User: What is the target, and how does the starting design sit on it?

The target is a GemA protein from Hyphomicrobiales, possibly a single domain of it: MTPKQIALIKVAKRQLGLTDDQYRALLLWAGGVESAKDLDAAGFERVMGYLTRLGFKSDWSKRTFGNRPGMASPKQVDLIRDLWRDYSGADDDAALGRWLERSYGVSSLRFLDAPAAQKAITGLRAMTRRKVARTA

The starting binder is a nanobody: QVKLEESGGGLVQAGGSLRLSCAASGSTDSIQFMGWFRQAPGKEREFVADIFTVGGSTYYADSVKGRFTIYRDNYKNTVYLQMNSLKPEDTAVYYCNALDFGDIGLYWGQGTQVTVSS

Predicted starting complex, target first:
């Protein structure tokens, strides 16, 4: 593995919001290794294939993750981020991911399907209304 | 913990069809991928197909494209492999597998034998 290849996998881990444990499980599943540095060329291609199917894009940073059948739409993703920022006071994907994990069993916004995204939108609006009502 | 139970294997003549089932039970709401591998006698285990459980995207080995279809029943956490136009070289033990991000694990079924006679 080259340093650029290892860096690319690490960027994908961060962009997808994988925990260290999820990341190691993916390396074992697709690559048969516990560390990215130990991947061979075939293992690298398999790992990148799974990262891509999880939504990783090589030209980076579509905050909306694009159109993925059955998954949260670009509009749903943007709205959830906006509602989280309004509720929490920060644009913090890690904190959002922890909330999503507790509430919907997913580690990041990328893994949220369309029905769950609807529920998250409704929930965040209700949470913000309750927060405003308490301070009034 | 996830437990995988395969069914649907058997003996079939070349050109025939079989449908394999893999039922996942336990803590299944964090499974990201379910799929199938197969192992013929004296050969290494090879990838057949998988499905992303949330978006439904599928991927197939070249040797089975156009003949096999993987799909999922959302209500039962069950993945199916429809195998059409079967060939003797499809003879193998077929293993269901799953990658779970909740309890962090790779899970494998016990395997189901598929035998295709010429």

Advisor: The structures and the effects on binding described here all come from computation, with no measurement behind them. Residues are numbered sequentially along each chain, not by an antibody scheme.

The nanobody sits on a mostly helical patch. Its CDR1 residue Phe33 lies against target Trp29, Tyr50, Arg53 and Leu54. In CDR2, Asp50 hydrogen-bonds to target Tyr50 and forms a salt bridge with Arg53, while Phe52 meets Leu54. In CDR3, Asn97 touches target Trp29, Leu99 rests on Ala25, Leu26 and Trp29, and Phe101 reaches Leu18, Gln22 and Leu54. Binder Ile104 covers target Asp21 and Gln22, and Leu106 meets Leu28 and Trp29.

User: Each trial modifies the parent sequence, meaning the best design so far. Does G55N/I104A compromise binding relative to the start?

Advisor: No, it's a predicted improvement, and this becomes the parent sequence. In CDR2, Gly55 only grazes target Pro69, and Asn55 has no lasting contact. Ala104 keeps the contacts of Ile104 with target Asp21 and Gln22. A smaller hydrophobic group may suit those polar neighbours, but neither substitution is tested alone.

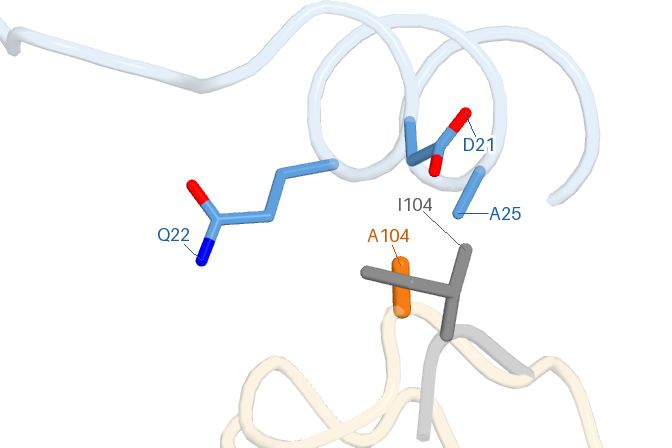
I104A beside target Asp21, Gln22 and Ala25, with the old side chain gray, the new one orange and target residues blue. Throughout, dashed lines are the polar contacts of just the one model drawn; the text counts only contacts that most of the models share.

User: I'd welcome your opinion on whether F33H/N97Y pushes affinity up or down.

Advisor: Down, and steeply, in the prediction. The variant has no reliable pose, so its contacts are unknown. Histidine is more polar than Phe33 and may suit the hydrophobic surface of target Trp29, Tyr50 and Leu54 less well. Tyrosine might also crowd Trp29 where Asn97 fits.

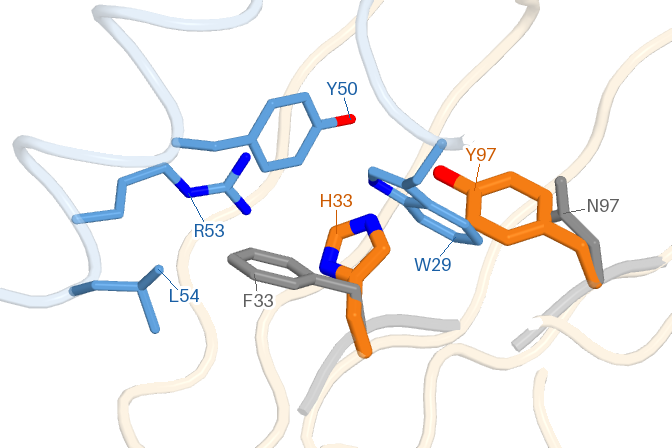
F33H/N97Y laid onto the parent's pose, with target Trp29, Tyr50, Arg53 and Leu54.

User: Does L99F leave affinity intact?

Advisor: No, predicted affinity drops. Leu99 nestles against target Ala25, Leu26 and Trp29, whereas the phenylalanine variant cannot be placed with confidence. Both side chains are hydrophobic, so the rigid ring is probably the wrong size or shape.

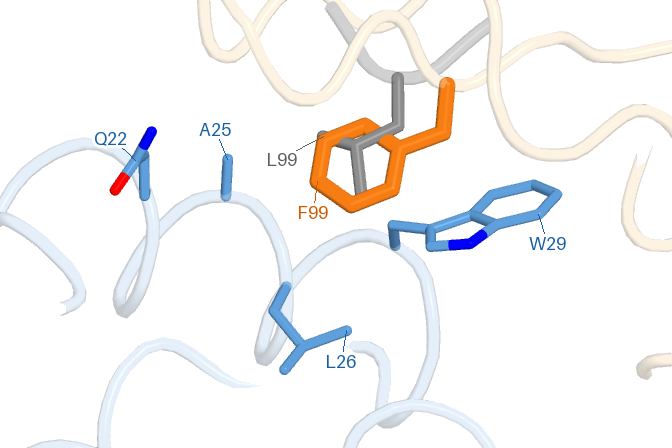
L99F near target Gln22, Ala25, Leu26 and Trp29.

User: Does D50Y/N97W compromise binding?

Advisor: Yes, severely, according to the model, and no dependable pose emerges. Replacing binder Asp50 removes the carboxylate that engages target Tyr50 and Arg53. Tryptophan at 97 adds considerable bulk beside target Trp29. Either could be responsible.

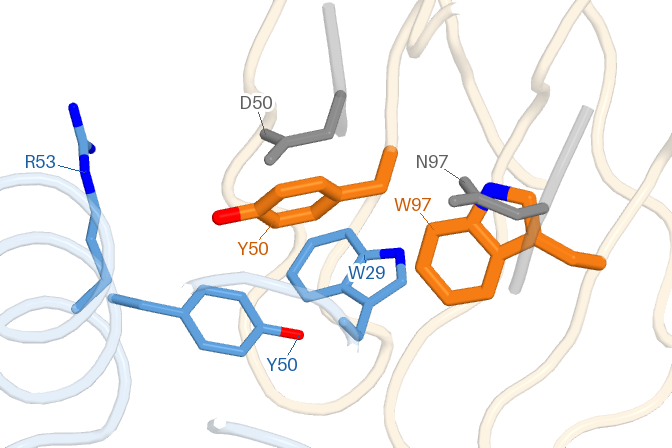
D50Y/N97W near target Trp29, Tyr50 and Arg53.

User: Which way does Y59L push affinity?

Advisor: Up, by the prediction, so Leu59 is carried forward. Binder Tyr59, in CDR2, only brushes target Arg46 and Arg53, while leucine settles against target Tyr50. That added hydrophobic contact plausibly explains the gain.

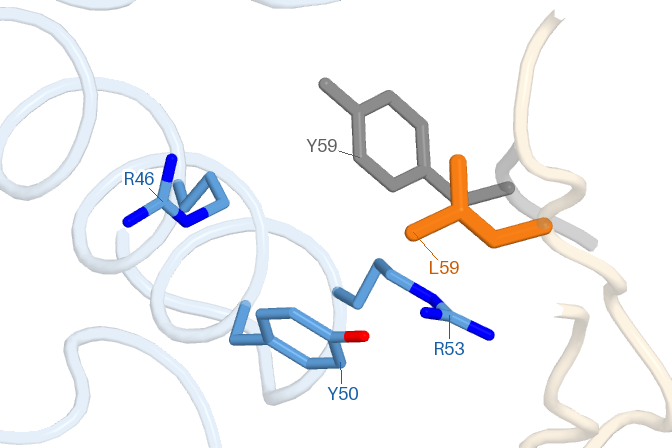
Y59L with target Arg46, Tyr50 and Arg53.

User: Is affinity preserved with G102E?

Advisor: No, computed affinity falls sharply. Gly102, in CDR3, has no persistent target contact. Glu102 touches and hydrogen-bonds to target Ser107, outside the original patch, and binder Leu99 loses target Leu26. Glycine may permit a loop shape that glutamate disfavors, shifting how the binder sits. New hydrogen bonds need not mean a better interface.

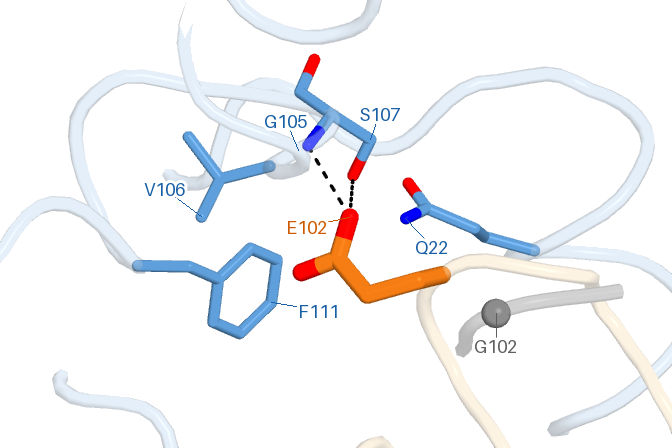
G102E, with the old binder laid onto the new pose, near target Gln22, Gly105, Val106, Ser107 and Phe111.

User: Does G56N compromise binding?

Advisor: No, it roughly matches the parent sequence in predicted binding and is not adopted. Neither residue at this CDR2 position holds a contact with the target, which fits the lack of change.

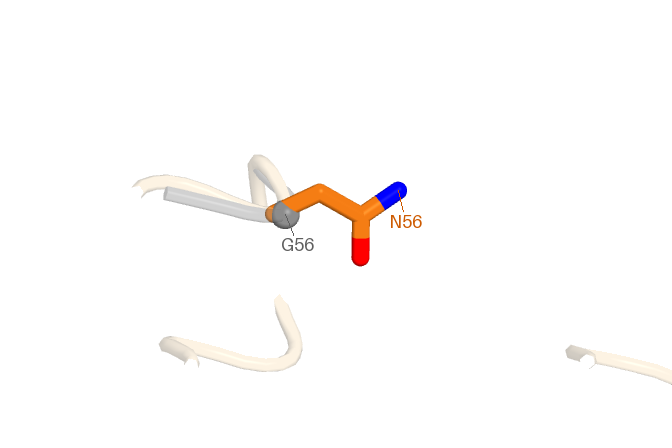
G56N, with no target residue close enough to be drawn.

User: What is your view of D50E/F52L: does affinity go up or down?

Advisor: Far down, in the model, with no trustworthy pose. Glutamate keeps the charge of Asp50 but is longer, which may misalign it with target Tyr50 and Arg53. Leucine also removes the Phe52 ring, which in the parent sequence lies on target Arg53 and Leu54. The two effects cannot be separated.

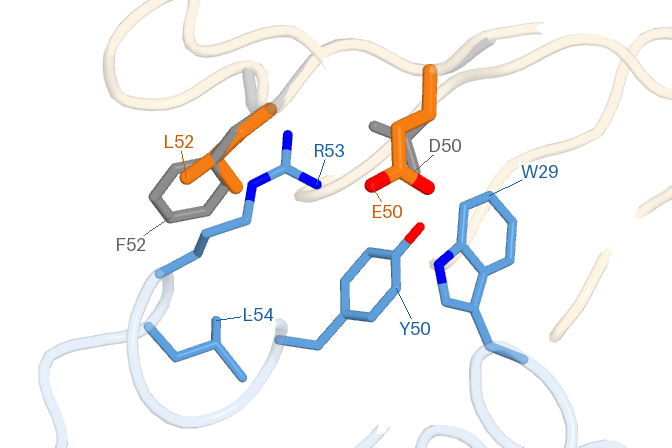
D50E/F52L laid onto the parent's pose, with target Trp29, Tyr50, Arg53 and Leu54.

User: Does D50R/F52L leave affinity intact?

Advisor: No, a large drop is predicted, and the pose is again uncertain. Arginine would put a positive charge opposite target Arg53, in place of a salt bridge. Repulsion is plausible, but F52L appears in both this trial and the previous one and could account for both losses.

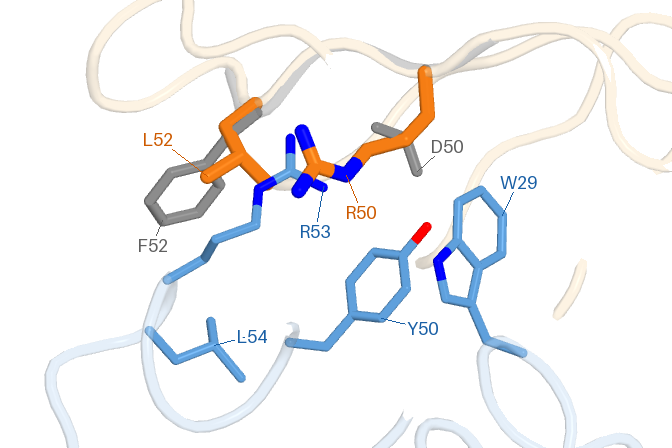
D50R/F52L laid onto the parent's pose, with target Trp29, Tyr50, Arg53 and Leu54.

User: Does F52W/L99R weaken binding relative to the parent sequence?

Advisor: Yes, it is expected to weaken it greatly, and the binder finds no convincing placement. Arginine would bring a long, charged side chain to the hydrophobic spot that Leu99 fills at target Ala25, Leu26 and Trp29. Tryptophan at 52 may also be too large against target Arg53 and Leu54.

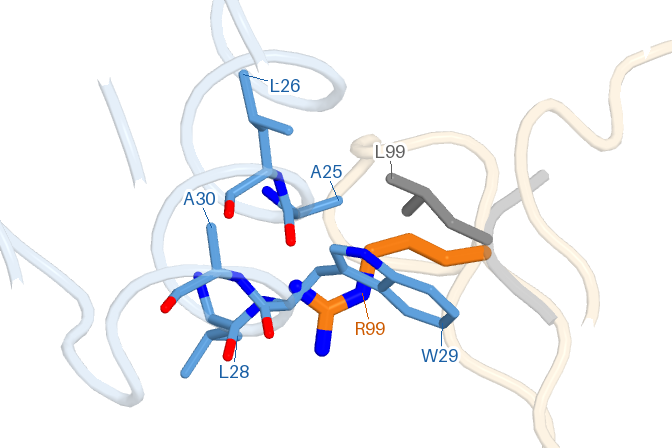
L99R laid onto the parent's pose, with target Ala25, Leu26, Leu28, Trp29 and Ala30.

User: Would F101L/D103S raise or lower affinity?

Advisor: Lower it, as modelled. Leu101 keeps the backbone hydrogen bond that Phe101 makes with target Gln22, and still touches Leu54, but no longer packs against Leu18 or Gln22. Binder position 103 has no stable contact as either residue. The lost packing may matter, though D103S could also affect the loop.

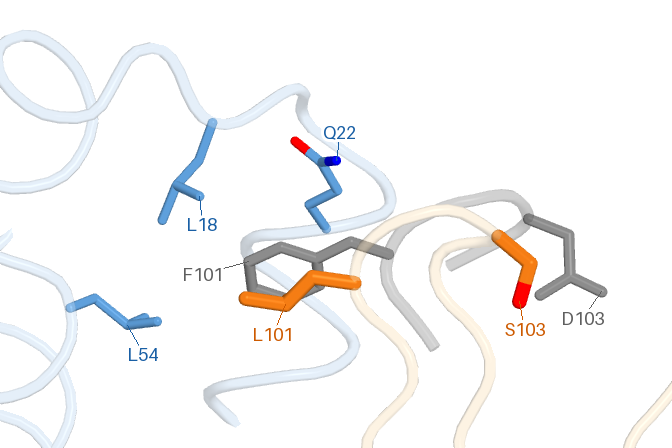
F101L/D103S with target Leu18, Gln22 and Leu54.

User: Does affinity hold up under S57D/L59Y?

Advisor: No, predicted affinity declines. In CDR2, Asp57 retains the backbone hydrogen bond of Ser57 with target Arg53 and adds a salt bridge to it. Restoring Tyr59, however, gives up the contact with target Tyr50. Since leucine earlier outperforms tyrosine there, the reversal is the likely cost, and the salt bridge apparently fails to make up for it.

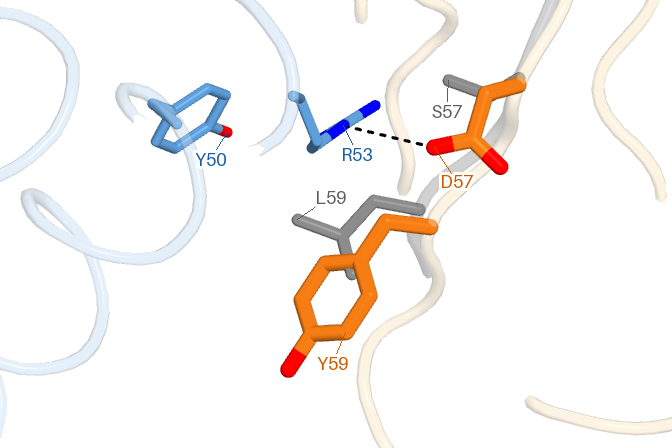
S57D/L59Y with target Tyr50 and Arg53.

User: Does F101L/L106I compromise binding?

Advisor: No, it's a computed improvement and becomes the parent sequence. Leu101 loses target Leu18 but keeps Gln22 and Leu54, along with the backbone hydrogen bond. Ile106 stays on target Leu28 and Trp29 while giving up the Ala25 contact that Leu106 has in the parent, and binder Leu99 loses target Leu26. These contacts don't explain the gain. F101L fares worse when paired with D103S, which hints that isoleucine helps, without isolating it.

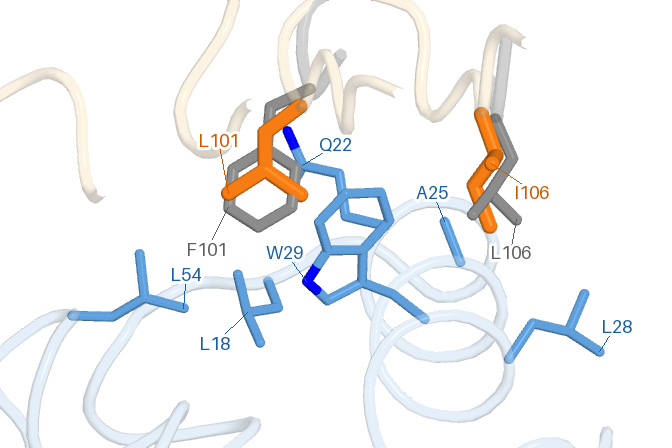
F101L/L106I with target Leu18, Gln22, Ala25, Leu28, Trp29 and Leu54.

User: I'd welcome your opinion on which way L101F/G105A moves affinity.

Advisor: Up, the prediction says, and both substitutions are kept. Phe101 regains target Leu18, and binder Leu99 recovers Leu26. Ala105 just skims target Ala25, where Gly105 has no lasting contact. The ring may fill the site more fully, and alanine may steady CDR3, but their shares are unknown.

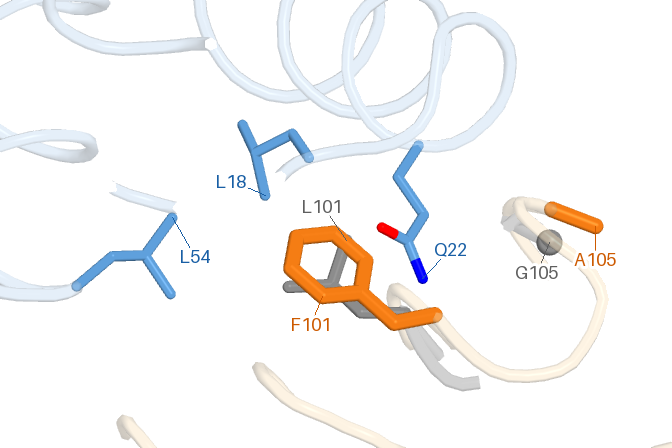
L101F/G105A with target Leu18, Gln22 and Leu54.

User: Does A98P/F101Q leave affinity intact?

Advisor: No, modelled affinity drops heavily, and no reliable pose remains. Glutamine puts a polar group where Phe101 meets target Leu18 and Leu54. Binder Ala98 hardly contacts target Trp29, but proline could distort the backbone next to Leu99. Either might disrupt CDR3.

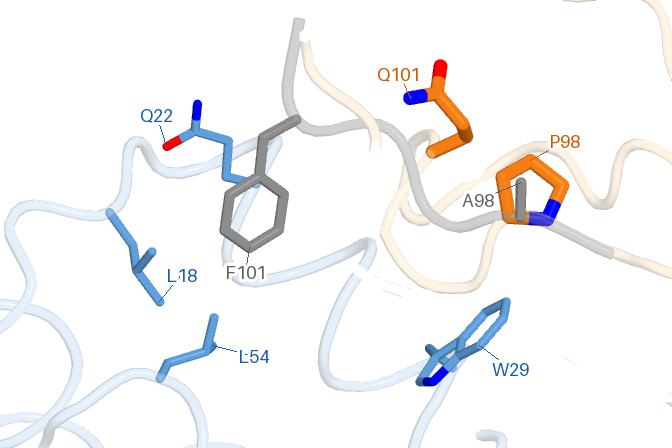
A98P/F101Q laid onto the parent's pose, with target Leu18, Gln22, Trp29 and Leu54.

User: Which design is best overall?

Advisor: The one from the L101F/G105A trial. Relative to the start, it carries G55N/Y59L/I104A/G105A/L106I, with Phe101 restored. It is predicted to bind far better, with a confidently modelled interface.

Its sequence is: QVKLEESGGGLVQAGGSLRLSCAASGSTDSIQFMGWFRQAPGKEREFVADIFTVNGSTLYADSVKGRFTIYRDNYKNTVYLQMNSLKPEDTAVYYCNALDFGDAAIYWGQGTQVTVSS

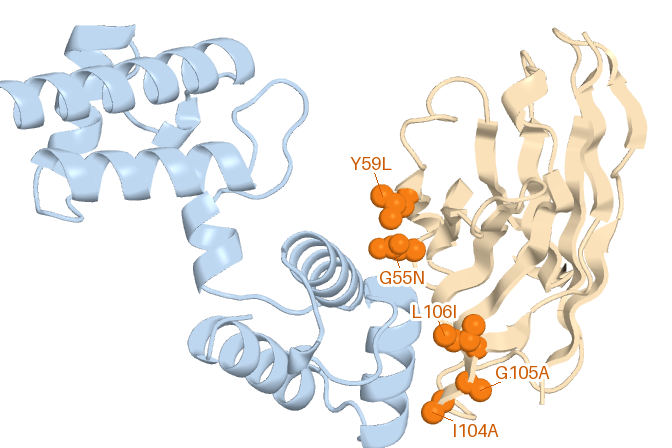
The final complex, with the target pale blue, the binder pale orange and side chains that differ from the start as orange spheres.

User: What does this target want from a binder?

Advisor: The predictions favor close-fitting hydrophobic side chains over target Leu18, Ala25, Leu26, Leu28, Trp29, Tyr50 and Leu54. On the binder, that means phenylalanine at 33, 52 and 101, leucine at 59 and 99, and isoleucine at 106, although leucine at 101 can be tolerated. The polar part of the site is served by binder Asp50, engaging target Tyr50 and Arg53, and Ser57, hydrogen-bonding to Arg53. The favored design also has compact residues at 97, 104 and 105, and glycine at 102.

The clearest things to avoid are phenylalanine at 99, glutamate at 102 and tyrosine at 59. Paired substitutions also caution against replacing Asp50 or Phe52, placing large aromatics at 97 or proline at 98, and making 33, 99 or 101 polar, though individual blame is uncertain. Overall, the predictions favor keeping the central contacts and refining the fit at their edges.